# Reviewing a minibinder against a DUF535 domain-containing protein

This site on a DUF535 domain-containing protein from Pseudomonadota posed a mixed chemical problem. A binder had to cover aliphatic and aromatic side chains, pair with an exposed strand edge and accommodate charged residues at the margins. No measurements enter this review, and every structure and effect was predicted.

Target sequence: MEHTVAGAIKEWRKHNKVIGQVKISYKKVLRKCRELSLAGGKYREYQGLCAKYQCARLTAVTKGLVPFEDKPFKAYLNKRLSKRRKLDIAHGSLNFIEKTFHPDVLPQLYNVADFGREMFSIPLKNGDKLDVKLLASPFQEEGELMLQLFLGDRRVYSVCFSCTDDGRAYIGGIQGGKDITNDEVKVLTKELHGARPKNIIMSVLYGLLRYFNISTVYAIDSDYHVKSDLVKASYSSLWLEMGGEKQARGWYKLPAQEIKKEY

Starting binder, 75 residues: MEEEIELLILAFLKMFAKDPERYKKLLKELAESFEEYRSPDGKYVRVFAKLKGKLIVVSEDGSISLYDADEEEEE

Computed backbone of the complex, before any changes:
Amino acid sequence: MEHTVAGAIKEWRKHNKVIGQVKISYKKVLRKCRELSLAGGKYREYQGLCAKYQCARLTAVTKGLVPFEDKPFKAYLNKRLSKRRKLDIAHGSLNFIEKTFHPDVLPQLYNVADFGREMFSIPLKNGDKLDVKLLASPFQEEGELMLQLFLGDRRVYSVCFSCTDDGRAYIGGIQGGKDITNDEVKVLTKELHGARPKNIIMSVLYGLLRYFNISTVYAIDSDYHVKSDLVKASYSSLWLEMGGEKQARGWYKLPAQEIKKEY
Amino acid sequence: MEEEIELLILAFLKMFAKDPERYKKLLKELAESFEEYRSPDGKYVRVFAKLKGKLIVVSEDGSISLYDADEEEEE
Repeated sequence: MEHTVAGAIKEWRKHNKVIGQVKISYKKVLRKCRELSLAGGKYREYQGLCAKYQCARLTAVTKGLVPFEDKPFKAYLNKRLSKRRKLDIAHGSLNFIEKTFHPDVLPQLYNVADFGREMFSIPLKNGDKLDVKLLASPFQEEGELMLQLFLGDRRVYSVCFSCTDDGRAYIGGIQGGKDITNDEVKVLTKELHGARPKNIIMSVLYGLLRYFNISTVYAIDSDYHVKSDLVKASYSSLWLEMGGEKQARGWYKLPAQEIKKEY
Repeated sequence: MEEEIELLILAFLKMFAKDPERYKKLLKELAESFEEYRSPDGKYVRVFAKLKGKLIVVSEDGSISLYDADEEEEE
């Protein structure tokens, strides 16, 4: 069998003779061509990292996630990012994860079915608890990692982001929970001295970024979100509240350090 | 809450990130008191750290929780 894309297509057609109904993995062939189009030194280095630094192990733990090799060719972070920019961020993100987390925790981080690794919990006066979890993002297009806030078993808020080994973070999405009532949010906010769920999760994120030596933080303008047709709420009020400045091409640049606010 | 969240993050990083001694040092600098108990084989670790009437506990299973400190429990 020919090992070139063109050769494989030709061989398949020769055996079937029905062009319009030929069951070719056309998407697989097209993806291979796209990968070859990035076959510069940077993409080869990235493929080596994926193979060398446990991409297969991460894939085995995180069933259903897009392989790291495919990231530059999929929707990722900002709908206007070039393939080269996506490659750079995906490459930097793998380096970041490897240098930051102990290898023994990686399977726990990528266990999306159990909602990743619990970072900590805070018991509440009513017997419930507030849990913060860190996991490989199930919303892969919004980032490599997700912080998830739970009240008991209910999801309250999430933020998805990618960190790179050059000291940058890219927040690709935020989401409030649908399973929690406004009254429950008000009670939680009162117990947390006026801090709303979104403020708590962003404080956790900033604390992590500080210790990760991340000094440049970008947050997605919802108009440039990879699923912008489906995102109904603007993110801009949160970014502006946090002291963010709107940038060209669909980013807000957030301050390097969290701005303390009265609640 | 900011300081409590920072303490919890440091406890998490001490247990699960590379270079745990860096985060242990930072945690000891931030906390008013710090105690760590390790099994002889090093496989089980418990951590107790206090700050401003709050207690951080790292349990043997690696879970990390924040409590209000109780003098009867702490003394």

The binder laid its first helix across the hydrophobic surface, paired its fourth strand with target S121 and set a loop against target T100. Each mutant was made from and compared with the incumbent, the best design at that point.

## 1. E6R

With E6R, predicted affinity decreased sharply. In the first helix, E6 had formed a salt bridge with target R210, while hydrogen-bonding to and resting against target Y211. The mutant could not be placed reliably. Charge repulsion was a plausible cause in this sequence background, and the starting design remained the incumbent.

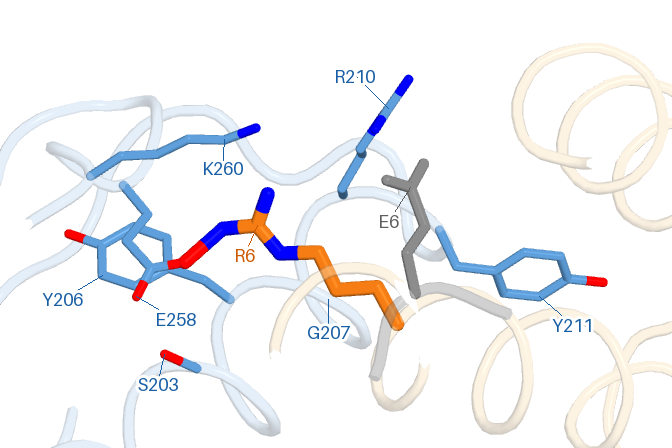
E6R is shown with the old side chain gray, the new one orange and target residues, including R210 and Y211, blue. Dashes in these pictures mark polar contacts in a single prediction; the discussion ignores those that don't recur across predictions.

## 2. I9V

The I9V mutant ranked far worse and was dropped. I9, also in the first helix, had lain against target V204, G207 and L208. Valine is one carbon smaller and may have filled this space less well in the starting design, but no dependable complex emerged to show it.

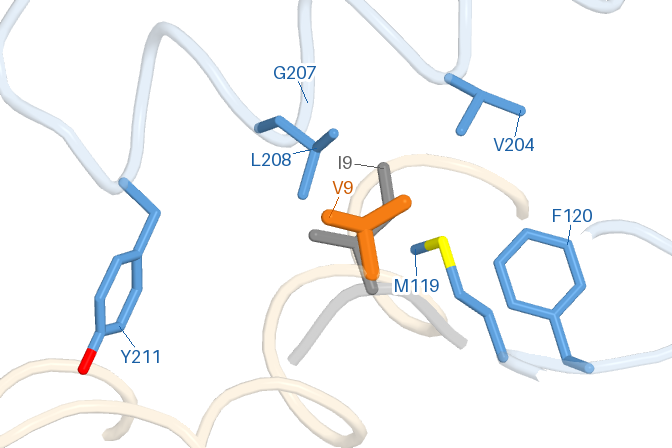
I9V is shown near target V204, G207 and L208.

## 3. L8M

L8M was predicted to be very harmful and was not kept. From the first helix, L8 had covered target F120 and I122. The mutant's binding mode was uncertain, though flexible methionine may have fitted this strand surface less well than branched leucine.

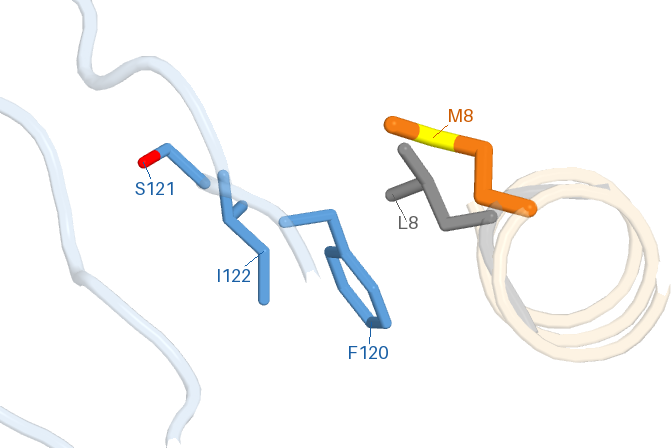
L8M appears beside target F120, S121 and I122.

## 4. L66M

L66M was predicted to diminish binding greatly, so leucine stayed. In the fourth strand, L66 had shared a backbone hydrogen bond with target S121 and touched target I122. Methionine can make the same backbone bond, which suggested a side-chain mismatch, although its contacts were unresolved.

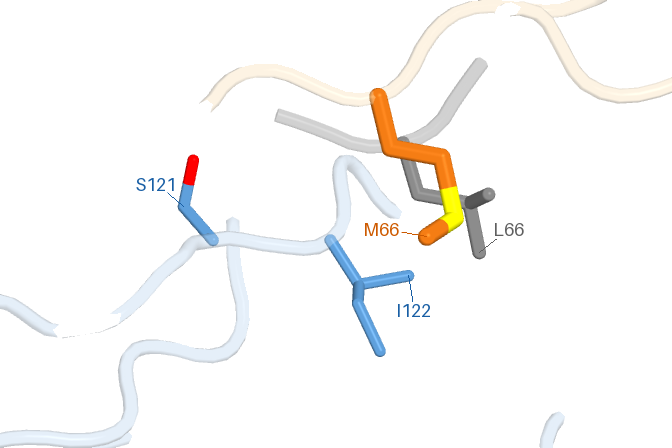
L66M is overlaid on the incumbent's pose beside target S121 and I122.

## 5. I5N

Predicted affinity decreased steeply with I5N, which was discarded. Early in the first helix, I5 had made hydrophobic contact with target V204. No trustworthy pose resulted, perhaps because a polar amide is costly to bury against valine.

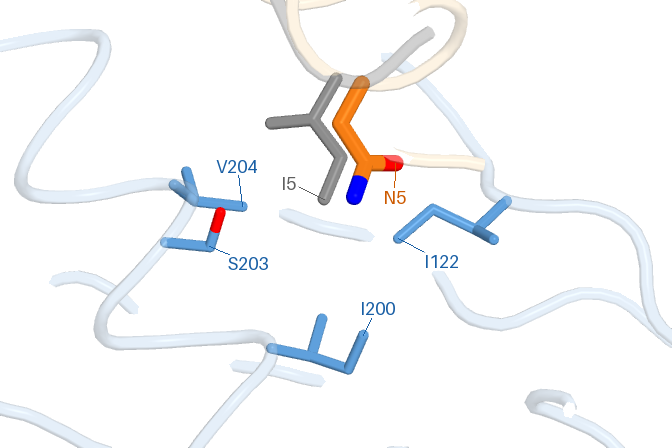
I5N is drawn with target I122, I200, S203 and V204.

## 6. L10F

L10F ranked far below the incumbent. The first helix's L10 had leaned on target Y211, and a larger, rigid ring may have crowded that contact. The mutant's placement was too uncertain to confirm this.

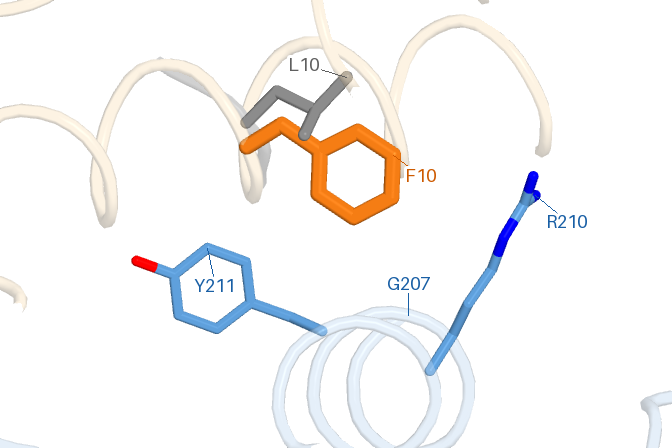
L10F is shown with target G207, R210 and Y211.

## 7. L8T, F16M and A17G

Together, L8T, F16M and A17G were predicted to be very harmful and were rejected. L8 had covered target F120 and I122, while F16, ending the first helix, had met target V105 and R117 and bonded backbone to backbone with H102. Loop residue A17 had only grazed the target. Lost packing or a looser loop could explain the lack of a reliable complex, but no single substitution could be blamed.

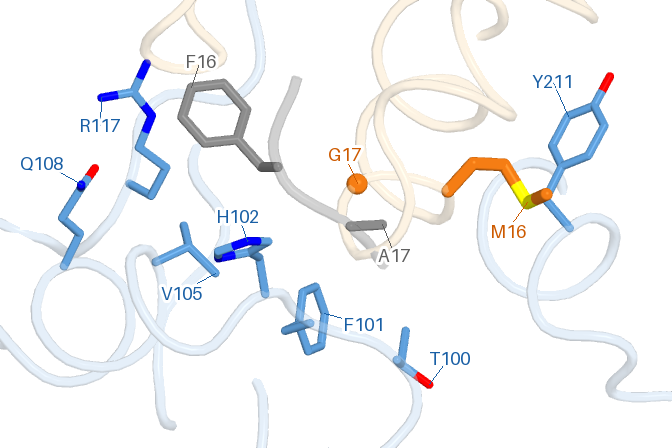
F16M and A17G are overlaid on the incumbent's pose near target H102, V105 and R117.

## 8. L51Y

L51Y ranked far worse and was set aside. L51, in the second strand, had no persistent contact with the target, and the mutant had no well-defined pose. The contacts did not explain this result, though tyrosine may have disturbed the binder's fold.

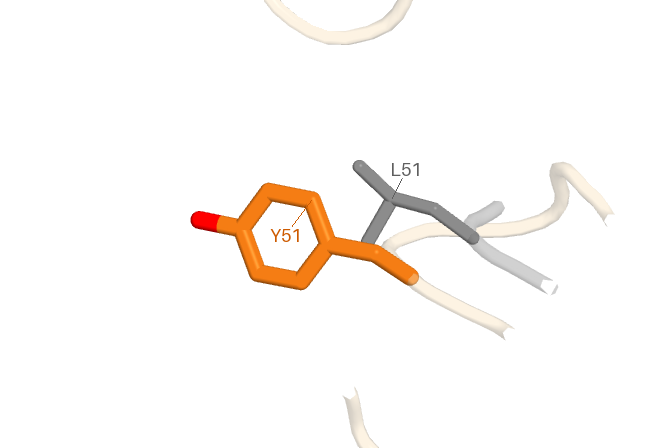
L51Y is shown with no target residue close enough to draw.

## 9. L13F

L13F was predicted to diminish binding severely, leaving the incumbent unchanged. L13 had nestled between the first helix and target Y211 and F212. Phenylalanine gave no credible placement, possibly because it needed more room than these aromatic neighbours allowed.

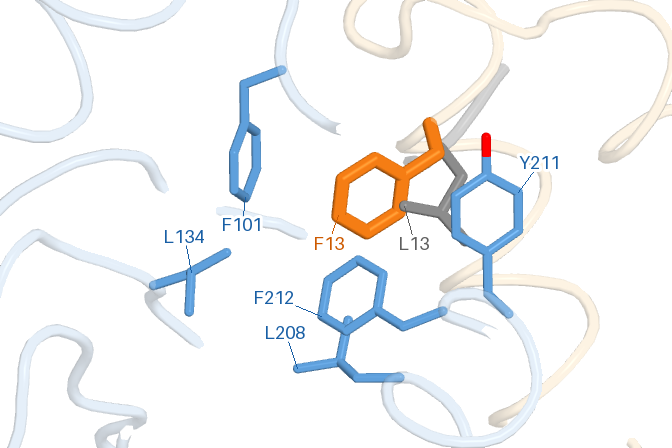
L13F appears near target L208, Y211 and F212.

## 10. I5H, F16L and G62A

Combining I5H, F16L and G62A decreased predicted affinity greatly, and none was retained. I5 had touched target V204, F16 had engaged target H102, V105 and R117, and the backbone of G62, in the fourth strand, had hydrogen-bonded to target R117. The new contacts were undetermined, and the effects of polarity, size and backbone restriction could not be separated.

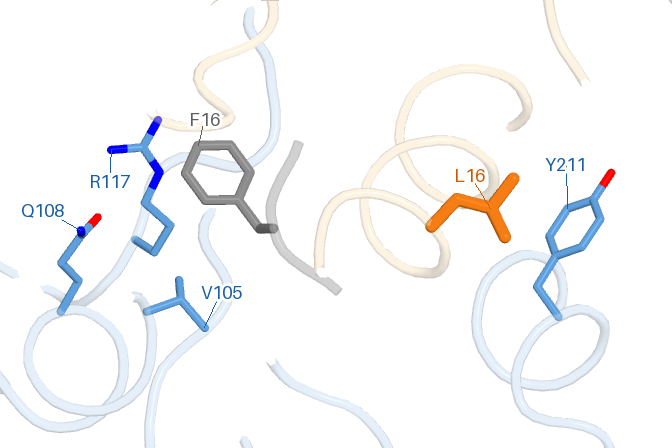
F16L is overlaid on the incumbent's pose near target V105, Q108 and R117.

## 11. E6N, F12D and L26M

The mutant carrying E6N, F12D and L26M ranked far worse and was abandoned. E6 had paired with target R210, F12 in the first helix had covered target M119 and L134, and L26 in the second had touched target Y211. Burying aspartate among hydrophobic residues was a likely liability, but it was not tested alone, and the complex was unresolved.

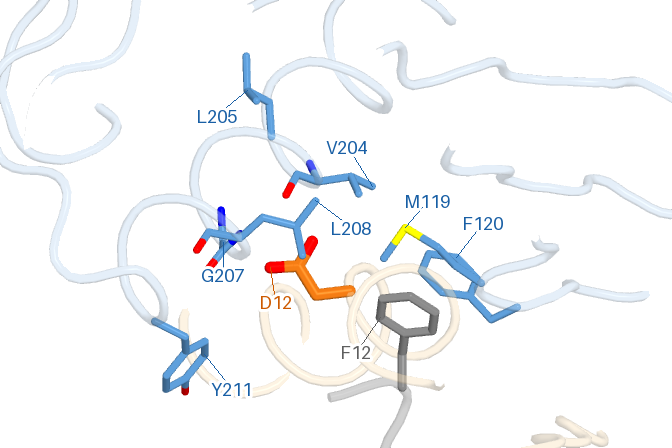
F12D is overlaid on the incumbent's pose near target M119, F120 and L208.

## 12. K18Y

K18Y was predicted to be strongly harmful, so lysine stayed. This loop residue had hydrogen-bonded to the backbones of target E98 and T100 and lain against T100 and F101. The mutant could not be positioned with confidence. Tyrosine probably could not mimic lysine's flexible reach to a backbone carbonyl.

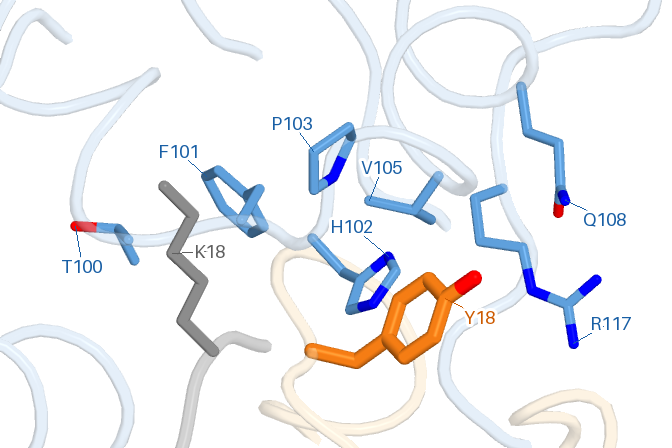
K18Y is overlaid on the incumbent's pose near target T100, F101 and P103.

## 13. D61I

D61I ranked far worse and was not adopted. Both side chains at this loop position only brushed target R117, and binder I9 gained contact with target Y211. The interface therefore offered no explanation, although the loop itself may have preferred aspartate.

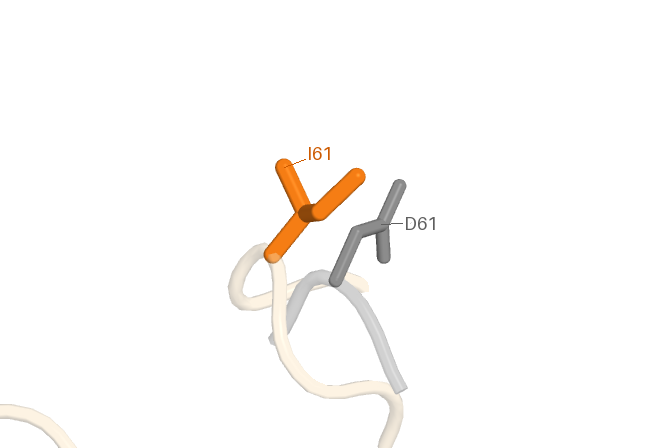
D61I is shown without target residues, none being near enough to draw.

## 14. E6R, I9V and L30E

Together, E6R, I9V and L30E were predicted to boost binding, and this mutant became the incumbent. R6 gave up the salt bridge and hydrogen bond but lay against target R210 and Y211, despite the neighbouring positive charge. V9 kept target G207 and L208 and lost V204. In the second helix, where L30 had made no lasting contact, E30 hydrogen-bonded to target Y211. Binder E2 and I5 also gained packing against target E258 and I200, respectively.

E6R and I9V had each ranked far worse alone, so context mattered. E30 may have replaced E6 as the tyrosine's polar partner, but no mutant isolated L30E.

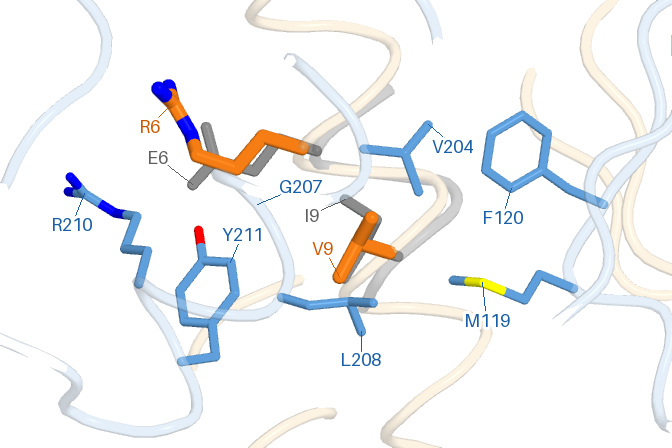
I9V and E6R are shown with target G207, L208, R210 and Y211.

## 15. F16S

Predicted affinity increased with F16S, which was carried forward. In the incumbent, F16 had touched target V105 and R117 but lacked its earlier backbone bond to H102. S16 kept the packing, restored that bond and hydrogen-bonded to R117.

Elsewhere, the backbone of binder M15 bonded to target R117, binder F12 reached target L208, and binder K18 shifted its packing from target T100 to P103. A small polar side chain may have let the helix end settle closer. Methionine and leucine had been tried here only alongside other substitutions, so they offered no clean comparison.

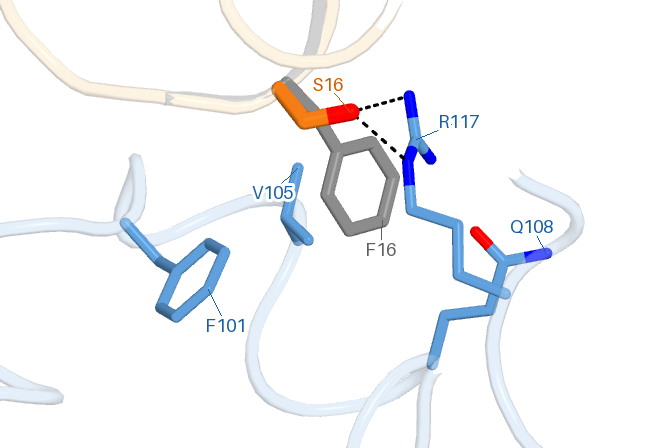
F16S appears with target F101, V105, Q108 and R117.

## 16. E2V

E2V was predicted to be harmless, ranking about level with the incumbent, which stayed. At the start of the first helix, E2 had touched target E258 despite their like charges. Valine kept the contact without the charge, and binder R6 regained packing against target Y211. Repulsion at this helix tip apparently cost little.

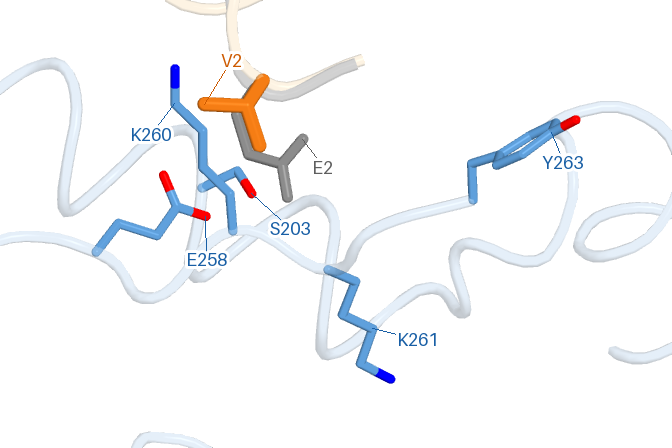
E2V is drawn near target E258, K260 and Y263.

## The final design and what the target favoured

The best design came from mutant 15 and carried E6R, I9V, F16S and L30E. It ranked far better than the start, with a confidently predicted interface.

Final sequence: MEEEIRLLVLAFLKMSAKDPERYKKLLKEEAESFEEYRSPDGKYVRVFAKLKGKLIVVSEDGSISLYDADEEEEE

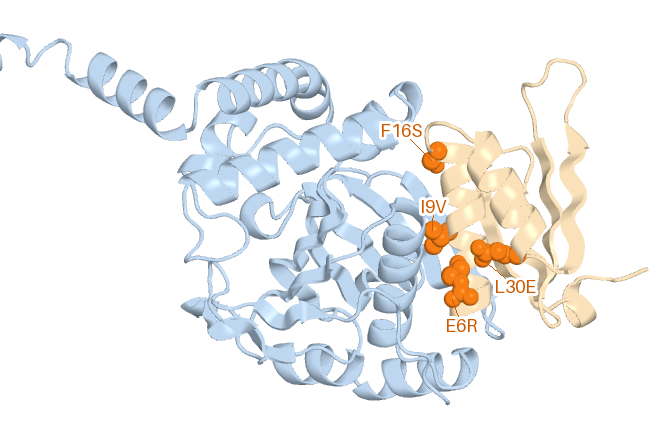
The final complex shows the target in pale blue and the binder in pale orange, with side chains changed from the start as orange spheres.

The predictions favoured a hydrophobic face on the binder's first helix: I5 against target S203 and V204, L8 against F120, V9 against G207 and L208, L10 and L13 around Y211, and aromatic F12 among F101, M119, L134 and L208. Binder I64 and L66 paired with the backbone of target S121 while covering F120 and I122.

Around that core, the preferred binder residues were polar: small S16 by target H102 and R117, long K18 reaching target E98, and R22 and E30 hydrogen-bonding to target Y211. Binder R6 and V9 were favoured only when combined with E30, so the three are best kept together.

In the starting binder, the predictions argued against phenylalanine at 10 or 13, methionine at 8 or 66, asparagine at 5 and tyrosine at 18. They also disfavoured L51Y and D61I, so scant contact with the target did not make a position safe to change.